# Designing a minibinder for 4-hydroxybenzoyl-CoA thioesterase

A tyrosine on a helix, next to the edge of a β-sheet, is the landmark of this site on bacterial 4-hydroxybenzoyl-CoA thioesterase. The binder is a 65-residue miniprotein. All structures and changes in binding described here are computed, not measured.

Target sequence: MLAMRTYEYHHIISFEETNLVGNVYYANHILWQGRCREMFIREYAPDILTELSQDLALITLRVSCEYLAELFAFDQILIRMRLGTIKQNRIPMLFEYWRITQDREELVARGEQEIACMRRQGEKLIPTAIPSSLWTALQPYQIS

Starting binder: GEDRFRILSARLELDVDEDGVTLSFQFNLEKGGDFYQVYFTVKVTSDNTQEFLQDIFEEIIEKFQ

The binder's first strand pairs with the target strand running from Leu61 to Tyr67, while its helix lies against target Tyr26, Ala27, Ile30 and Leu31. Mutations are always in the binder. Each mutant is made from the running best, initially the starting design, and compared with it.

## Mutant 1

Q: Binder Leu8 pairs with target Tyr67, Glu13 touches target Arg62, Gln54 grazes target Ala27, and Ile61 meets target Tyr26. True or false: Leu8Asn, Glu13Val, Gln54Arg and Ile61Leu together change predicted binding very little.

A: False; predicted binding deteriorates. No reliable pose emerges. Removing an acid beside target Arg62 may contribute, but the mutations cannot be separated.

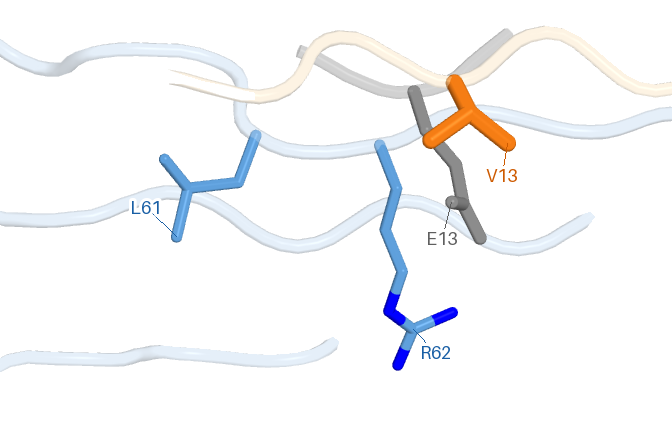
Glu13Val near target Leu61 and Arg62, overlaid on the earlier pose, with the old side chain gray, the new one orange and target residues blue. These views use one predicted model apiece and draw its polar contacts as dashes; the description keeps to bonds found in a majority of the models.

## Mutant 2

Q: Binder Glu13 touches target Arg62, and Phe57 covers target Tyr26, Ala27 and Ile30. Before Glu13Met and Phe57Ile go on the order sheet, do they hurt binding?

A: Yes, predicted binding suffers. The binder has no dependable placement. Losing either the acid or the broad aromatic surface could be responsible.

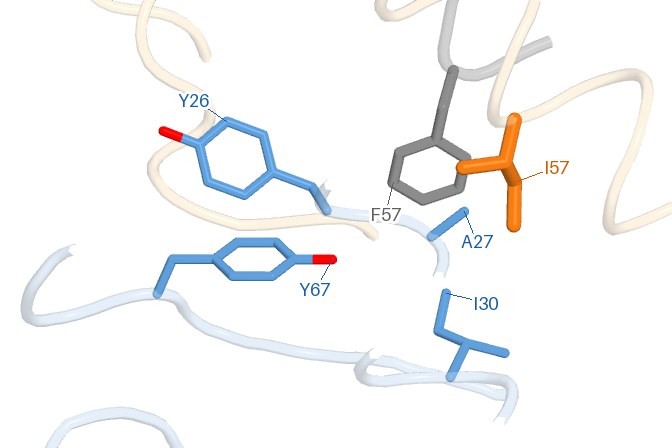
Phe57Ile with target Tyr26, Ala27, Ile30 and Tyr67.

## Mutant 3

Q: Binder Arg4, in a loop, has no steady contact, while Phe57 covers target Tyr26, Ala27 and Ile30. Are Arg4Ile and Phe57Tyr likely to reinforce the interaction?

A: No, they are predicted to undermine it. The pose is uncertain. A hydroxyl may be costly to bury in this largely nonpolar patch, though Arg4Ile could also matter.

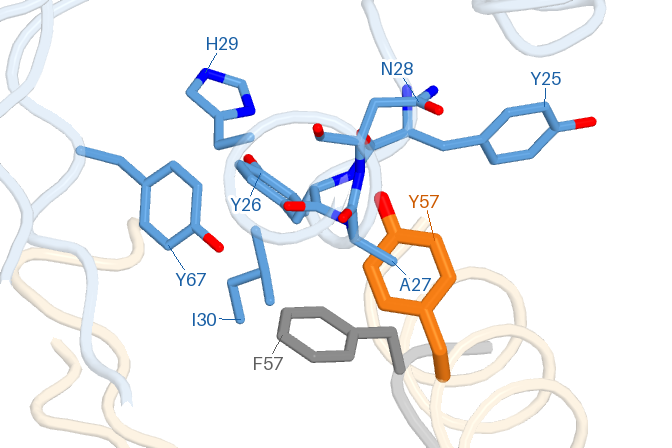
Phe57Tyr overlaid on the earlier pose, near target Tyr26, Ala27 and Ile30.

## Mutant 4

Q: Binder Leu12 and Leu14 pair with target Val63 and Leu61, respectively. Gln54 grazes target Ala27, and Ile61 meets target Tyr26. Do Leu12Pro, Leu14Met, Gln54Leu and Ile61Thr sacrifice binding strength?

A: Yes, predicted strength is sacrificed, and no convincing pose remains. Proline is a natural suspect because it lacks the backbone NH used in strand pairing, but it is not tested alone.

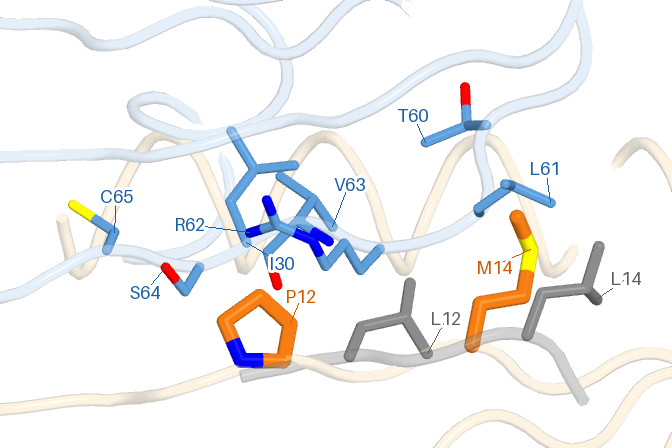
Leu12Pro and Leu14Met overlaid on the earlier pose, beside target Thr60 through Cys65.

## Mutant 5

Q: Binder Leu12 touches target Val63, and Glu58 grazes target Tyr25. Leu53 brushes target Ala27 and Ile30, which Phe57 covers along with target Tyr26. How does the Leu12Phe, Leu53Phe, Phe57Gly, Glu58Asp variant stack up?

A: Roughly level in predicted binding, so it is not kept. Binder Phe12 reaches target Ile30 and Val63, and Phe53 also meets Val63. Target Tyr26 gains a hydrogen bond from the Gly57 backbone, contact with binder Phe27 and a light touch from Asp58. The new rings may compensate for the one removed.

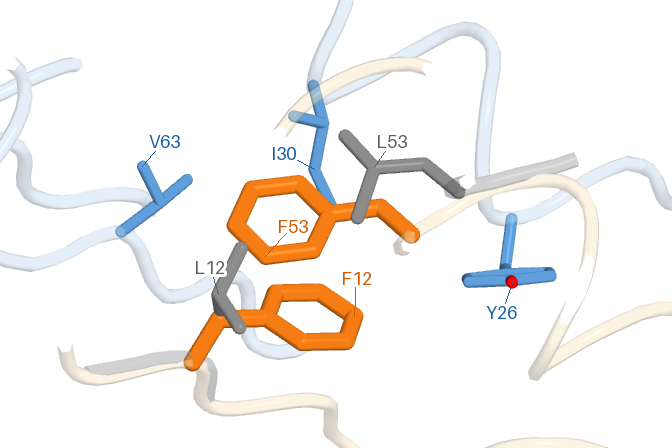
Leu12Phe and Leu53Phe with target Tyr26, Ile30 and Val63.

## Mutant 6

Q: Binder Leu12 rests against target Val63 and pairs with its backbone. True or false: Leu12Met changes predicted binding very little.

A: False; predicted binding improves, and this becomes the running best. Met12 keeps both interactions. Binder Glu58 and Ile61 take over contact with target Ala27 from Phe57, and Gln65 hydrogen-bonds to the target Val24 backbone. Flexible methionine may let the helix settle more favorably.

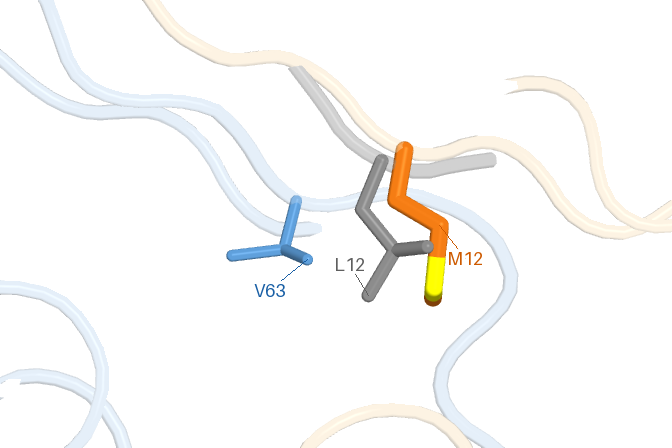
Leu12Met beside target Val63.

## Mutant 7

Q: Binder Ile7 touches target Tyr26 and Tyr67, Gln54 skims target Ile30, Leu31, Thr60 and Gln113, and Glu58 meets target Ala27. Gln65 hydrogen-bonds to the target backbone at Val24 and Tyr26. Would ordering Ile7Trp, Gln54Tyr, Glu58Leu and Gln65Phe together hurt binding?

A: Yes, predicted binding suffers, with no trustworthy pose. The added rings may crowd the interface, and phenylalanine cannot supply glutamine's hydrogen bonds.

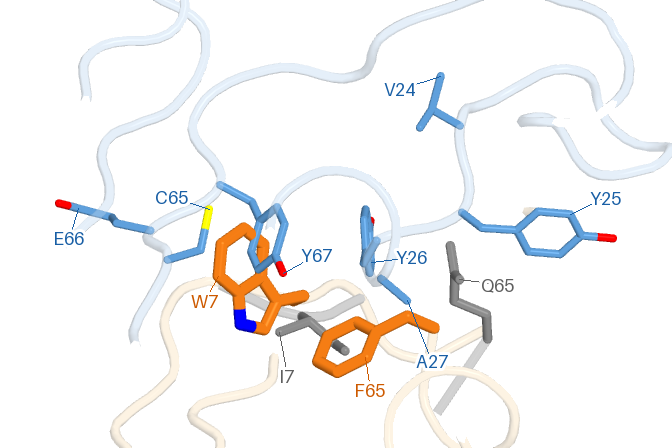
Ile7Trp and Gln65Phe overlaid on the earlier pose, near target Val24, Tyr25, Tyr26 and Tyr67.

## Mutant 8

Q: Binder Leu14 touches and pairs with target Leu61, while Glu62 grazes target Ala27. Are Leu14Thr and Glu62Asn likely to reinforce the interaction?

A: Yes, the predicted gain is large, and both are carried forward. Thr14 keeps the old contacts and adds a side-chain hydrogen bond to the target Leu61 backbone, while Asn62 still only grazes target Ala27. Binder Gln50, Glu58 and Ile61 reach target Ile59, Leu31 and Ile30, respectively, though Gln65 releases target Val24. Threonine suits strands and may secure this end of the pairing, but the credit belongs to the pair.

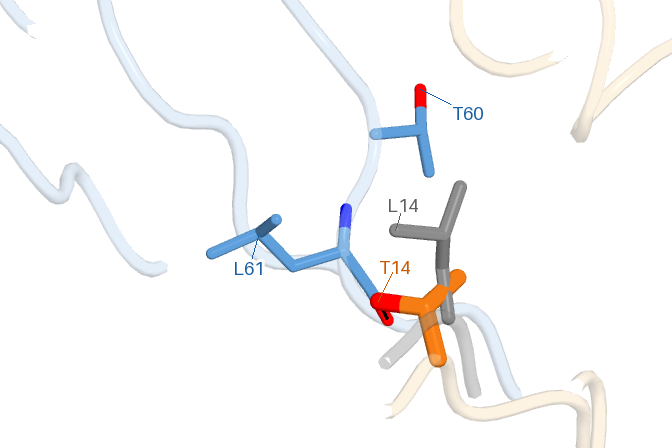
Leu14Thr with target Thr60 and Leu61.

## Mutant 9

Q: Binder Phe57 now sits against target Ile30 and Val63. Does Phe57Trp sacrifice binding strength?

A: Yes, predicted strength falls. Trp57 touches the same residues. Binder Gln54 gains target Leu31 and Gln65 regains target Val24, but Gln50 loses target Ile59, Glu58 loses target Ile30, and Glu51 loses its salt bridge to target Arg120. The larger ring probably nudges the helix.

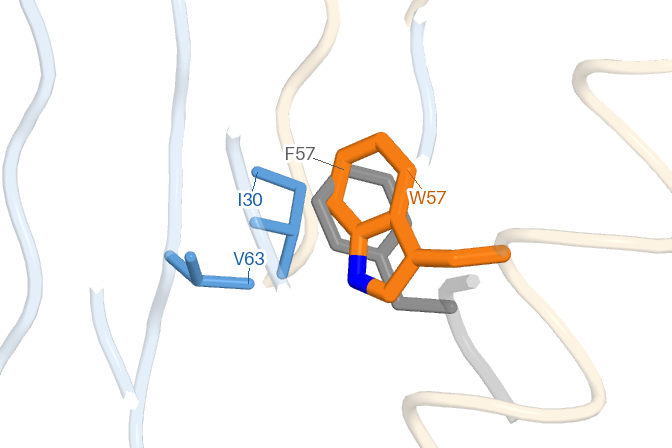
Phe57Trp with target Ile30 and Val63.

## Mutant 10

Q: Binder Asp47 grazes target Glu123, Gln50 touches target Ile59 and Leu125, and Glu58 meets target Ala27, Ile30 and Leu31. Gln65 lies against target Tyr25 and Tyr26, bonding to the latter's backbone. How does the Asp47Glu, Gln50Met, Glu58Leu, Gln65Ser variant stack up?

A: It is predicted to come out ahead, and becomes the running best. Glu47 and Met50 make no steady contact, Leu58 covers target Ala27 and Ile30, and Ser65 preserves glutamine's contacts. Binder Asn62 now touches target Tyr25 and hydrogen-bonds to the target backbone at Tyr26 and Ala27. Those bonds and the nonpolar leucine may outweigh losing binder Glu51's salt bridge and Ile61's contact with target Ile30.

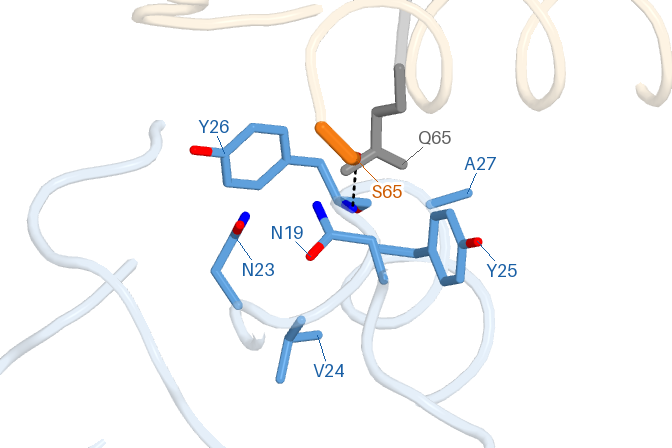
Gln65Ser near target Val24, Tyr25, Tyr26 and Ala27.

## Mutant 11

Q: Binder Arg11 touches target Ser64, near the like-charged target Arg62. Thr14 bonds to the target backbone at Leu61, Asn62 at Tyr26 and Ala27, and Ser65 at Tyr26. True or false: Arg11Glu, Thr14Met, Asn62Asp and Ser65Asn change predicted binding very little.

A: False; predicted binding deteriorates. Glu11 removes the like-charge pairing, Asp62 keeps asparagine's contacts, and Asn65 adds a bond to target Val24. Met14 reaches target Ile59 but lacks threonine's side-chain hydrogen bond. That loss, or the new charge at binder position 62, may be the cost.

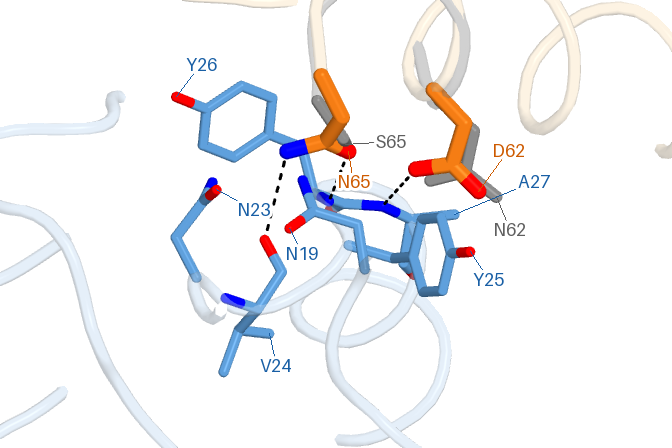
Ser65Asn and Asn62Asp near target Val24, Tyr25, Tyr26 and Ala27.

## Mutant 12

Q: Binder Ile60, in the helix, makes no steady target contact. Before Ile60Val is ordered, does it hurt binding?

A: Yes, predicted binding suffers. Val60 also stays clear of the target, but binder Phe57 loses target Ile30. Isoleucine may support the interface from within the binder.

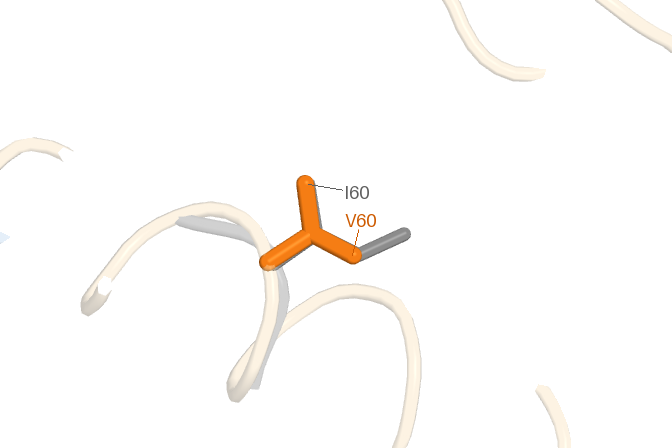
Ile60Val, with no target residue close enough to be drawn.

## Mutant 13

Q: Binder Phe57 still touches target Ile30 and Val63, now with Leu58 next door. Is Phe57Trp likely to reinforce the interaction in this setting?

A: No, it is predicted to undermine it severely. The pose shifts, and Trp57 trades target Val63 for Ala27. Binder Thr14 gains a bond to the target Thr60 backbone, but Asn62 loses target Tyr25 and its bonds to target Tyr26 and Ala27. The extra bulk seems to dislodge the helix end.

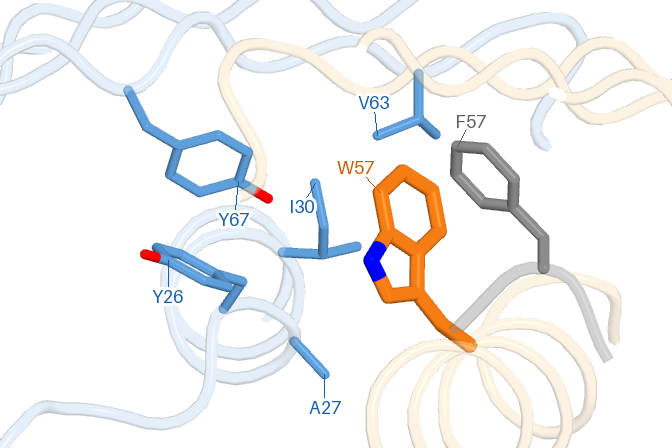
Phe57Trp with target Tyr26, Ala27, Ile30, Val63 and Tyr67.

## Mutant 14

Q: Binder Arg11 touches target Ser64 near target Arg62, and Phe57 meets target Ile30 and Val63. Do Arg11Glu and Phe57Trp sacrifice binding strength?

A: Yes, the predicted loss is large. Both positions keep their packing partners, but binder Ser9 leaves target Glu66 and Asn62 loses its bonds to the target backbone. Relieving the like-charge pairing apparently cannot offset tryptophan.

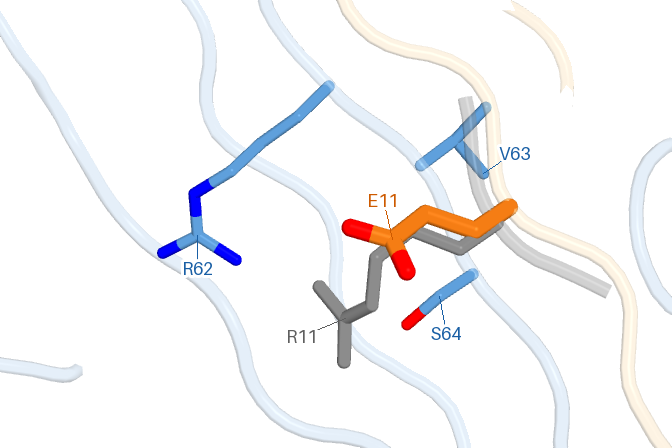
Arg11Glu with target Arg62, Val63 and Ser64.

## Mutant 15

Q: Binder Arg11 touches target Ser64, Phe57 meets target Ile30 and Val63, and Glu30 and Glu51 have no steady contacts. How does the Arg11Glu, Glu30Val, Glu51Lys, Phe57Trp variant stack up?

A: Far behind in predicted binding. Glu11 and Trp57 keep those partners, while Val30 and Lys51 gain none. Binder Glu47 forms a salt bridge with target Arg120, and Thr14's side-chain bond moves from target Leu61 to Thr60. Tryptophan, harmful alone, is the likeliest cause.

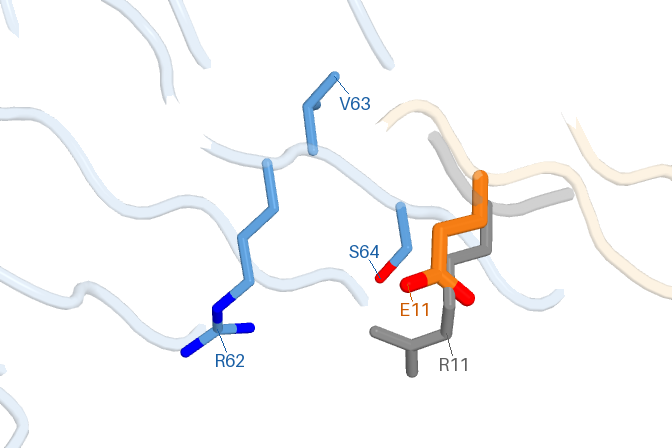
Arg11Glu beside target Arg62, Val63 and Ser64.

## Mutant 16

Q: Binder Ile7 lies against target Tyr26 and Tyr67. True or false: Ile7Leu changes predicted binding very little.

A: True, and the running best stays. Leu7 touches both tyrosines, suggesting that either similarly sized aliphatic side chain serves here.

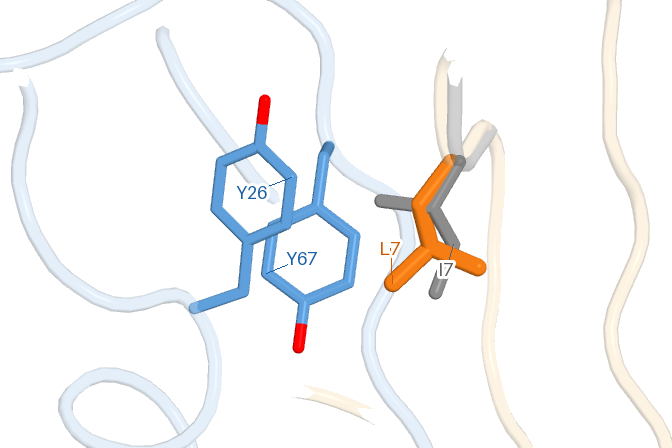
Ile7Leu with target Tyr26 and Tyr67.

## Mutant 17

Q: Binder Met12 touches and pairs with target Val63, and Ile61 meets target Tyr26 and Ala27. Would ordering Met12Val with Ile61Leu hurt binding?

A: Yes, predicted binding suffers. Val12 keeps the pairing but loses the side-chain contact, probably because it is too short. Leu61 in the binder retains its partners and Phe64 gains target Tyr26, but Asn62 loses its bond to that tyrosine and its packing against target Ala27. Either mutation could contribute.

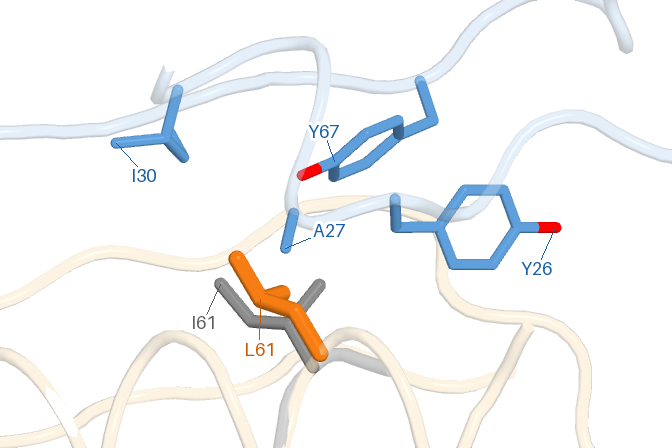
Ile61Leu with target Tyr26, Ala27, Ile30 and Tyr67.

## Mutant 18

Q: Binder Ile61 rests against target Tyr26 and Ala27. Is Ile61Phe likely to reinforce the interaction?

A: No, predicted binding falls sharply. Phe61 additionally reaches target Ile30, but binder Asn62 loses target Tyr25 and its bond to target Tyr26, while Ser9 leaves target Glu66. The ring probably takes up room its neighbors need to approach the target.

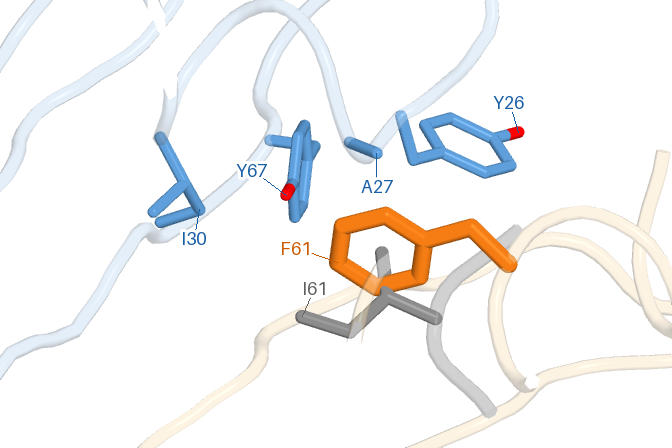
Ile61Phe with target Tyr26, Ala27, Ile30 and Tyr67.

## What this target wants

The overall best is mutant 10, carrying Leu12Met, Leu14Thr, Asp47Glu, Gln50Met, Glu58Leu, Glu62Asn and Gln65Ser. Its interface is confidently modelled, and it is predicted to bind far better than the starting design.

Final binder: GEDRFRILSARMETDVDEDGVTLSFQFNLEKGGDFYQVYFTVKVTSENTMEFLQDIFLEIINKFS

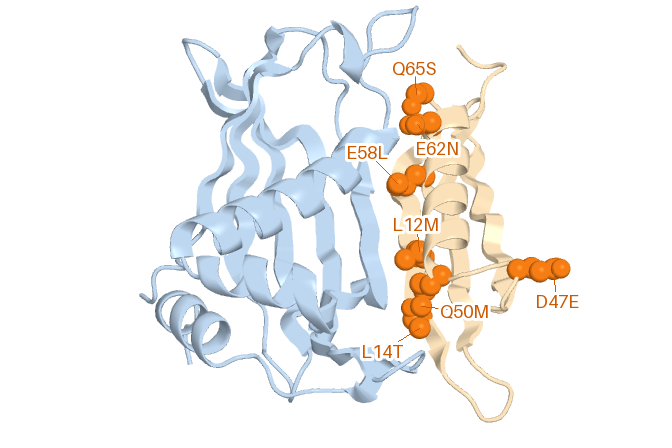
The final complex, with the target pale blue, the binder pale orange and side chains that differ from the start as orange spheres.

The predictions favor a binder strand whose positions 8, 10, 12 and 14 pair with target Tyr67, Cys65, Val63 and Leu61. They favor isoleucine or leucine at 7, flexible methionine at 12, and threonine at 14, where a hydroxyl can reach the target backbone.

On the binder helix, they favor Phe57, Leu58 and Ile61 over the nonpolar surface of target Tyr26, Ala27, Ile30 and Val63, supported by Ile60. Small polar side chains, Asn62 and Ser65, suit the exposed target backbone at Tyr26 and Ala27. Support for positions 14, 58, 62 and 65 comes only from combined mutations.

The clearest things to avoid are tryptophan at binder position 57, phenylalanine at 61 and valine at 60. Proline in the paired strand and loss of Glu13 are suspect, though never isolated. Overall, the predictions favor a close fit that preserves hydrogen bonds to the target backbone over added bulk.